# A nanobody against a Streptomyces acyl carrier protein

The starting design is a nanobody of 118 residues that sits against a largely helical face of an acyl carrier protein from Streptomyces varsoviensis, holding on mainly through its CDR2 and CDR3 loops. Nothing here is measured in a lab: both the structures and the effect of each substitution are computed.

Target: MVRDDIVDLMVSTFEVAPDDIRDDAGLEELGLDSMAQVELADRVGATLGLDIPEEEFTGNSTLGDIVEAVQRRQERQKEARSS

Starting design: QVQLVESGGGLVQAGGSLRLSCVVSGSTISDVAMGWYRQAPGKQRELVAAITGSGRTKYVDSVKGRFTISKDNAKKTVYLQMNSLKPEDTADYFCNLRSFGRYGEDVWGQGTQVTVSS

The two are predicted to dock like this:
Amino acid sequence: MVRDDIVDLMVSTFEVAPDDIRDDAGLEELGLDSMAQVELADRVGATLGLDIPEEEFTGNSTLGDIVEAVQRRQERQKEARSS
Amino acid sequence: QVQLVESGGGLVQAGGSLRLSCVVSGSTISDVAMGWYRQAPGKQRELVAAITGSGRTKYVDSVKGRFTISKDNAKKTVYLQMNSLKPEDTADYFCNLRSFGRYGEDVWGQGTQVTVSS
């Protein structure tokens, strides 16, 4: 599950407190600064085998926004491989 | 002890180019994120460009297409090529090294001044 993979990275690598994690929580609110946002995007992309643009992981993005954006990328990649 | 030394700043006319260098000592850079930040007088420090250990890059919108971050792992050096410079690019530019996890690092250089005249 995309959400589970992202949350696991937030907790394990970026030390986000699990109790603070909600779908409406913003990345800055969770303590992820600009450099952490870039690194998170890189690691999510590596974990899921996706090329995720940096625009998807901004300080204004919530966890829910990010999960949705990553799911869209995953669906696009499945469609490209099927065609 | 990890240390970062920026160089390459100076005075340049609008439309000109500069290349900033950040030399890292006391660590390799192949597995860490590196960034360039800038701070103009009276403003907050902002990320300008970042490069991850894997080479993924990010830029603030105002510099996209004009600035390029790159690195040389063997020389332990991160670069910022700044083209088509504008007066609003005038700032003190700082190199930042970040690693994440239990023993993550967050190290800053002393900065190098870039002044773009009209």

Numbering runs sequentially along each chain and follows no antibody scheme. In CDR2, Thr52 and Ser54 hydrogen-bond to target Asp42, Arg56 reaches target Asp51 and Ile52, and Lys58 lies against target Val38 and Glu54. In CDR3, Arg98 pairs with target Asp33, Phe100 covers a patch around target Phe14, and Gly101 meets the backbone of target Thr13. Framework residues Tyr37 and Leu47 rest on target Met35 and Ser34, respectively.

Each variant is made from the baseline, the best design up to that point, and compared with it. Substitutions always refer to the binder.

## CDR3 and the neighbouring CDR1

All told, the Gly101Ser variant is predicted to bind the target far more weakly. Gly101 in CDR3 makes a hydrogen bond from its backbone to that of target Thr13, whereas the serine variant cannot be placed reliably on the target. Glycine permits close approaches and backbone angles that other residues resist, and this loop may depend on that freedom.

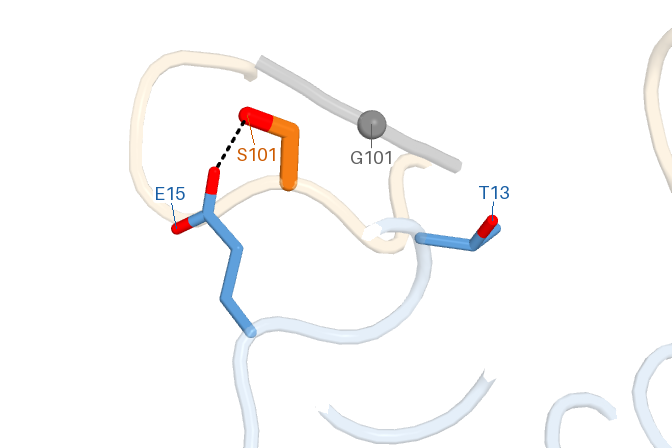
Gly101Ser near target Thr13 and Glu15, with the old residue in gray, the new one in orange and the target's residues in blue. The close-ups each come from a single predicted structure, whose polar contacts are dashed; the text follows the consensus of the predictions, so the two can differ.

Swap in Ala33Asp and the design ends up a weaker binder in the prediction. This CDR1 alanine only grazes target Met35 and Glu39, and with aspartate the binding arrangement becomes uncertain. A likely cause is the negative charge introduced beside the already acidic Glu39.

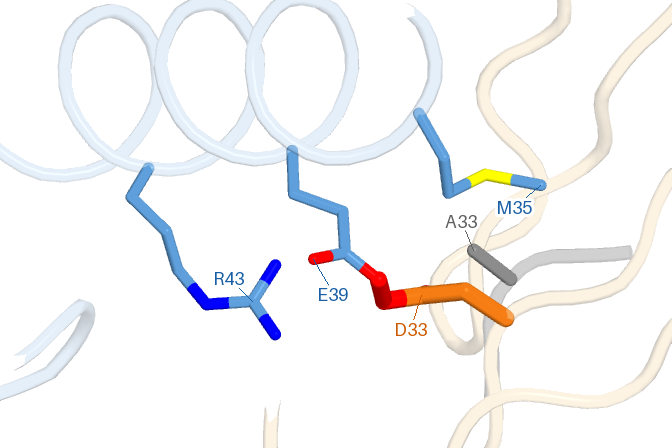
Ala33Asp with target Met35, Glu39 and Arg43.

The binder with Arg102Ser is expected to bind about as avidly as the baseline. Arg102 in CDR3 just brushes target Glu15, and serine keeps no consistent contact. Opposite charges at an exposed edge often contribute little, since water satisfies both. The baseline keeps its arginine.

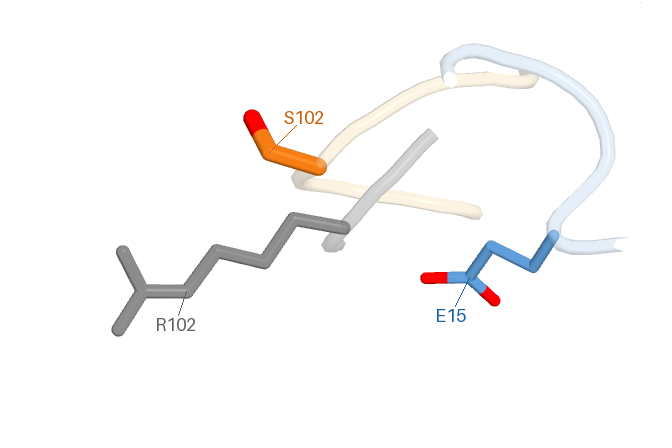
Arg102Ser beside target Glu15.

The Phe100Pro variant's predicted affinity sinks below the baseline. The CDR3 phenylalanine lies across target Phe14, Met35, Ala36 and Glu39. Proline keeps Phe14 and Glu39 and adds Thr13, but loses Met35 and Ala36, while binder Arg56 loses its salt bridge to target Asp51. The small proline ring probably covers too little of the patch, and it may also constrain the loop.

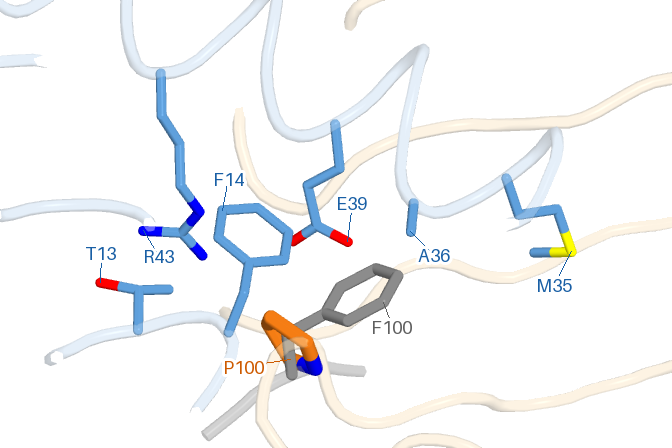
Phe100Pro with target Thr13, Phe14, Met35, Ala36, Glu39 and Arg43.

## Around the target's central helix

Taken as a whole, the Ser54Ala variant is computed to bind much more weakly. The hydroxyl of Ser54 in CDR2 hydrogen-bonds to target Asp42, and without it no dependable complex emerges. Because the two side chains differ only by that hydroxyl, the bond appears to be an important anchor. A carboxylate partly shielded from water needs donors in its place.

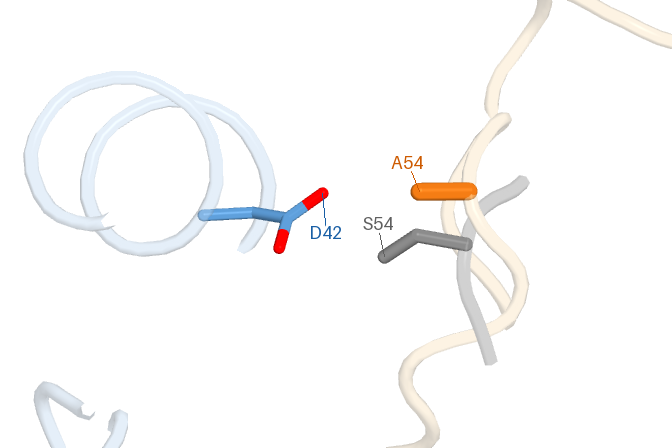
Ser54Ala beside target Asp42.

Put in Arg98Ile and the predicted result is a far weaker binder. Arg98 in CDR3 does two jobs, forming a salt bridge with target Asp33 and leaning against target Met35. The isoleucine variant has no well-defined position on the target. Isoleucine could in principle suit a methionine neighbour, but it has neither the reach nor the charge to pair with the aspartate.

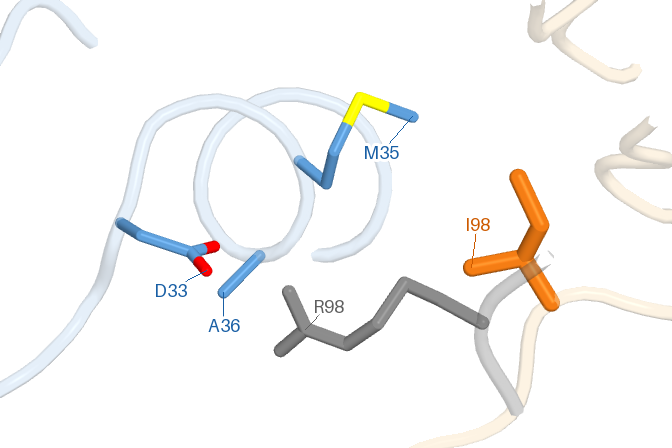
Arg98Ile with target Asp33, Met35 and Ala36.

The binder with Phe100Thr should, by prediction, hold the target less avidly than the baseline. Phenylalanine's contacts with target Phe14, Met35, Ala36 and Glu39 give way to an uncertain arrangement. Threonine is small and partly polar, so this result, like that for proline, suggests a need for a broad nonpolar surface here.

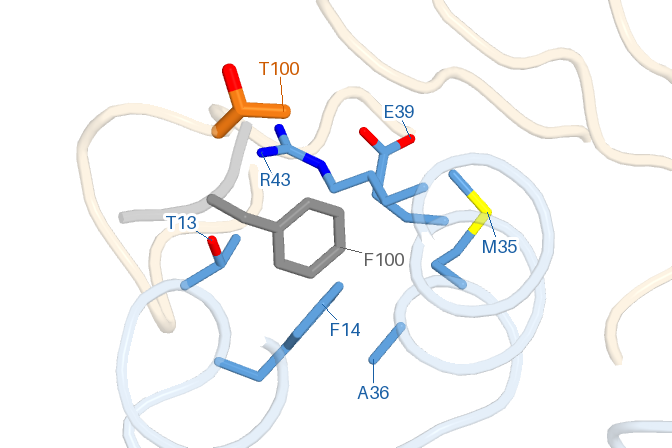
Phe100Thr, with the variant laid onto the earlier design's pose, among target Thr13, Phe14, Met35, Ala36, Glu39 and Arg43.

The Lys58Arg variant's computed affinity rises above the baseline. Lysine at this CDR2 position simply rests against target Val38 and Glu54. Arginine keeps both contacts and adds a salt bridge to Glu54, along with hydrogen bonds to target Gln37 and to the backbones of target Ser34, Glu54 and Phe57. Its flat guanidinium group can donate in several directions at once, which seems to suit this cluster of acceptors.

The gain comes even though binder Arg56 loses its salt bridge to target Asp51 and binder Phe100 slips off target Met35. Lys58Arg joins the baseline.

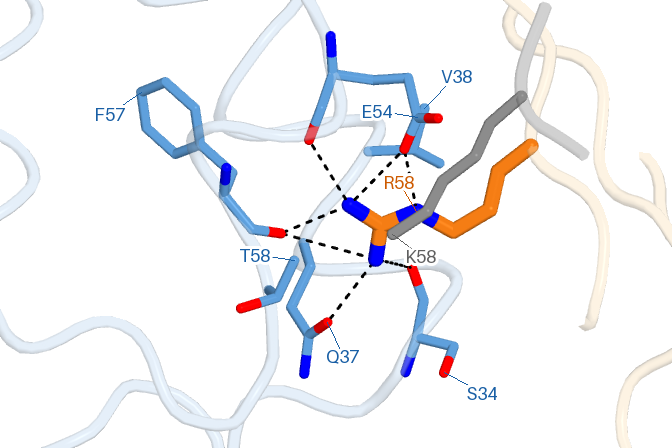
Lys58Arg with target Ser34, Gln37, Val38, Glu54, Phe57 and Thr58.

## The surface around target Met35

On balance, the Arg98Gln variant is predicted to bind far more weakly. Where arginine engages target Asp33 and Met35, glutamine leaves the complex without a trustworthy arrangement. Glutamine can donate hydrogen bonds, but it is shorter and neutral. Since neither it nor isoleucine stands in for arginine, the long reach and positive charge are probably what matter.

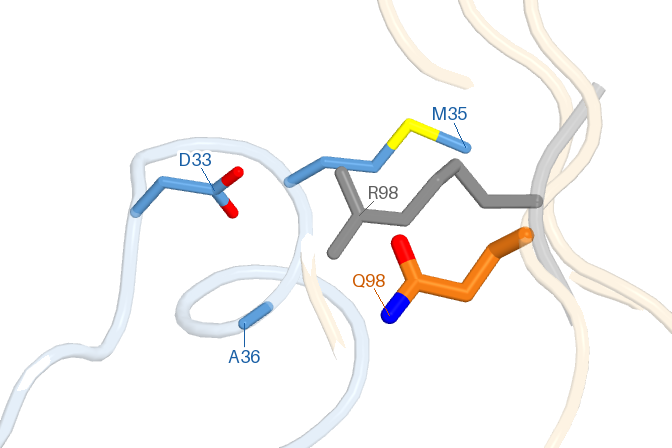
Arg98Gln with target Asp33, Met35 and Ala36.

Swap in Phe100Trp and the design ends up a stronger binder in the prediction. In the current baseline, phenylalanine touches target Phe14, Ala36 and Glu39. Tryptophan keeps these, recovers Met35 and extends to Thr13. Its larger double ring plausibly buries more of the patch, bridging the target's Phe14 region and the helix that carries Met35. Phe100Trp is carried forward alongside Lys58Arg.

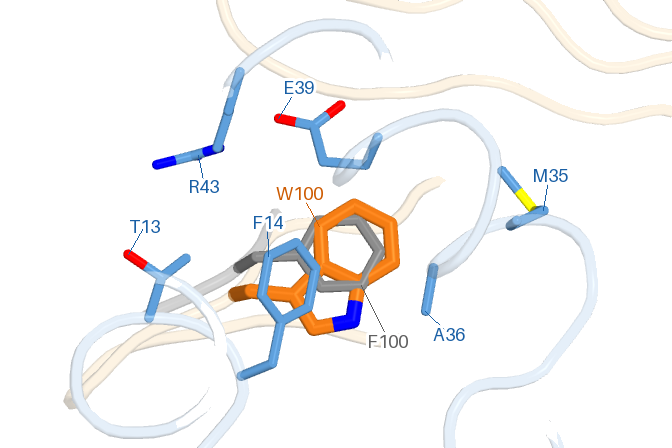
Phe100Trp with target Thr13, Phe14, Met35, Ala36, Glu39 and Arg43.

The binder with Asn96Val is expected to bind less avidly than the baseline. Asn96, at the base of CDR3, makes only glancing contact with target Met35, while valine sits properly against it. That looks like a favourable hydrophobic pairing, so the contacts do not explain the loss. An added contact is no guarantee of a better design.

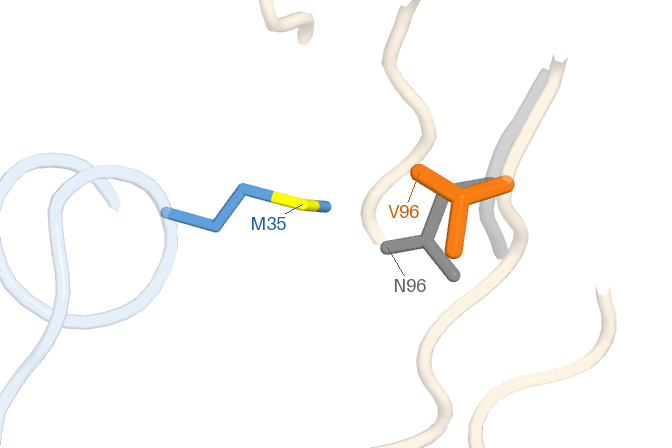
Asn96Val beside target Met35.

## CDR2 between target Val38 and Glu54

The Arg56Leu variant's predicted affinity climbs above the baseline. By this stage Arg56 lies on target Val38 and Asp42, forms a salt bridge with Asp42 and hydrogen-bonds to the backbone of target Ile52. Leucine gives up both polar interactions and nestles against target Val38, Ala41, Asp42 and Glu54.

A compact nonpolar side chain may fit the Val38 and Ala41 surface better than a flexible charged one, and target Asp42 still has binder Thr52 and Ser54 as partners. Arg56Leu enters the baseline.

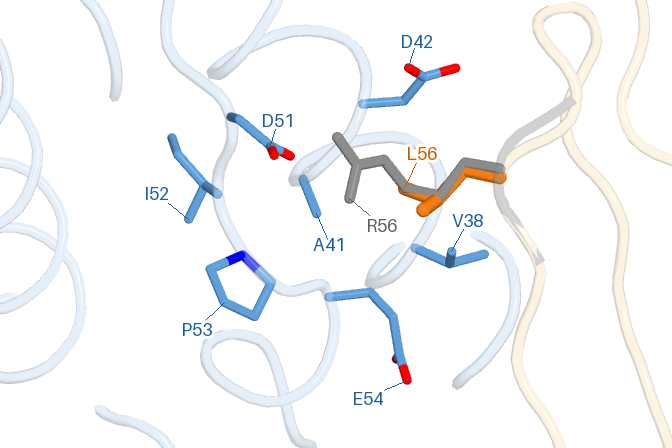
Arg56Leu with target Val38, Ala41, Asp42, Asp51, Ile52, Pro53 and Glu54.

All told, the Arg58Lys variant, which restores the original residue, is computed to bind more weakly. Lysine stays against target Val38 and Glu54 and hydrogen-bonds to target Gln37, but the Glu54 salt bridge and the bonds to the target backbone disappear. Binder Leu56 also loses touch with target Glu54. Both residues are positive, so arginine's advantage, now seen in two backgrounds, probably comes from its shape and extra donors.

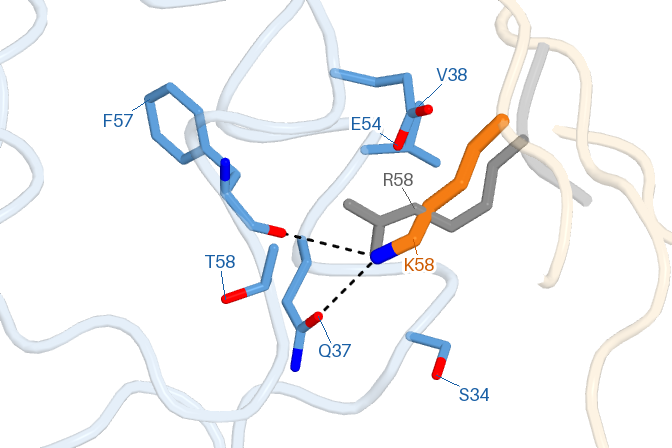
Arg58Lys with target Ser34, Gln37, Val38, Glu54, Phe57 and Thr58.

## The CDR3 tip at target Thr13 and Phe14

Introduce Trp100Leu and the predicted result is a much weaker binder. Tryptophan spans target Thr13, Phe14, Met35, Ala36 and Glu39, whereas leucine holds no lasting contact. Binder Gly101 also loses its backbone bond to target Thr13. Binder Arg102 now lies against target Glu15 and forms a salt bridge with it, which does not compensate. Hydrophobicity alone seems insufficient at position 100, where a broad aromatic ring may also hold the loop tip in place.

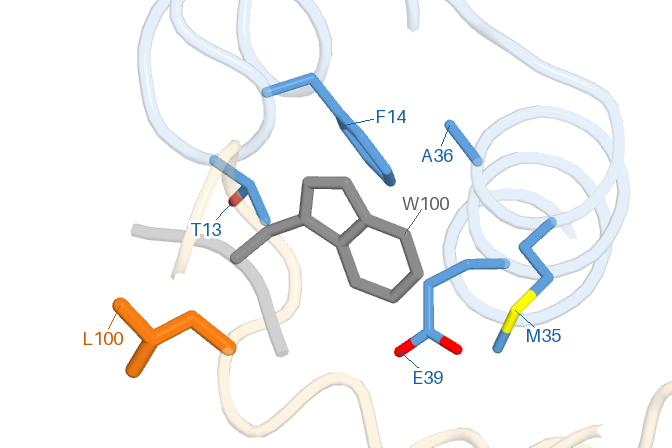
Trp100Leu with target Thr13, Phe14, Met35, Ala36 and Glu39.

The binder with Gly101Ala should, as modelled, bind less avidly than the baseline. Glycine's backbone bond to target Thr13 is lost, and alanine finds no stable contact in its place. Together with the serine result, this suggests that even a small side chain, polar or not, disturbs the loop's close approach.

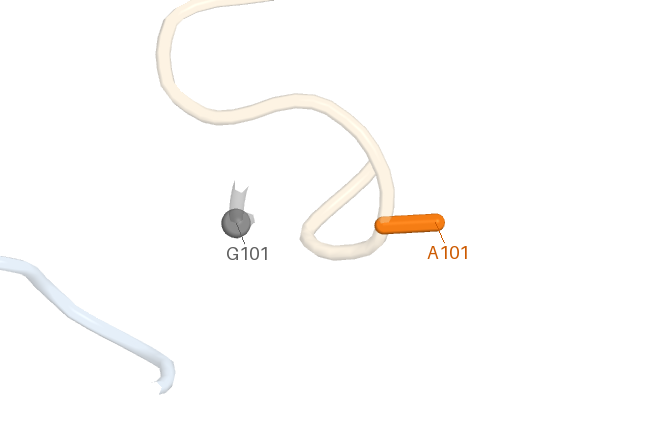
Gly101Ala, with the old binder laid onto the new pose and no target residue close enough to be drawn.

## The CDR2 contact with target Ala41

The Leu56Val variant's predicted affinity stays about level with the baseline. Leucine touches target Val38, Ala41, Asp42 and Glu54, while the shorter valine keeps only Asp42 and Glu54. Losing Val38 and Ala41 has no clear cost, so those contacts cannot fully explain leucine's advantage over arginine. Replacing the long charged side chain with a compact nonpolar one may matter more than the exact fit. Leucine stays in the baseline.

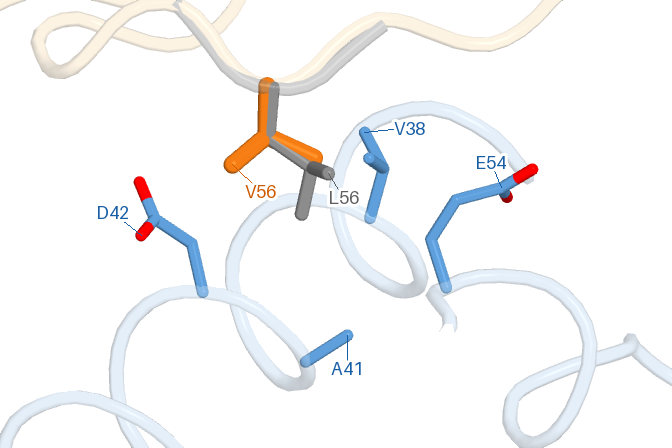
Leu56Val with target Val38, Ala41, Asp42 and Glu54.

## What the target wants

The best design overall is Arg56Leu/Lys58Arg/Phe100Trp. It is predicted to bind far more strongly than the starting design, and its interface is modelled with confidence.

Final design: QVQLVESGGGLVQAGGSLRLSCVVSGSTISDVAMGWYRQAPGKQRELVAAITGSGLTRYVDSVKGRFTISKDNAKKTVYLQMNSLKPEDTADYFCNLRSWGRYGEDVWGQGTQVTVSS

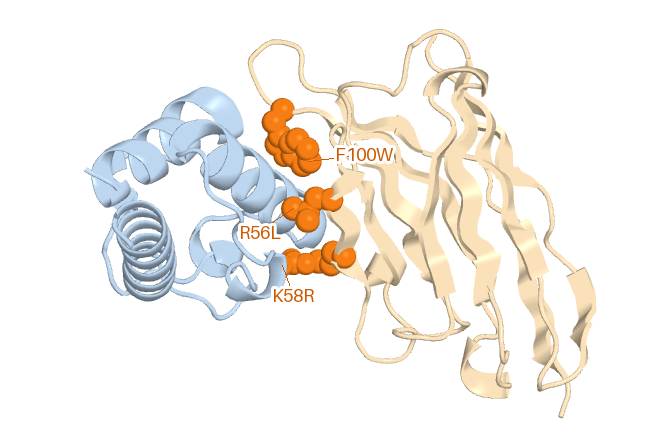
The whole final complex, with the target in pale blue, the binder in pale orange and the side chains changed by Arg56Leu/Lys58Arg/Phe100Trp as orange spheres.

In CDR3, the predictions favor a large aromatic residue at position 100, with tryptophan the best of those tried, to cover the patch around target Phe14 and Met35. They favor glycine at 101, where the backbone meets target Thr13, and arginine at 98 to pair with target Asp33.

In CDR2, they favor the Ser54 hydroxyl facing target Asp42, a compact nonpolar residue such as leucine or valine at 56, and arginine at 58 to engage target Gln37, Glu54 and the nearby backbone. Binder Thr52, Tyr37 and Leu47 also remain in the interface, though their importance is untested.

The predictions argue against small or nonaromatic residues at binder position 100, side chains at 101, neutral replacements at 98, alanine at 54 and lysine at 58. They also disfavor aspartate at binder position 33 and valine at 96. Although this face of the target is acidic, positive charge appears to help only where it is well placed: the arginines at 58 and 98 matter, while those at 56 and 102 can be replaced with no predicted loss.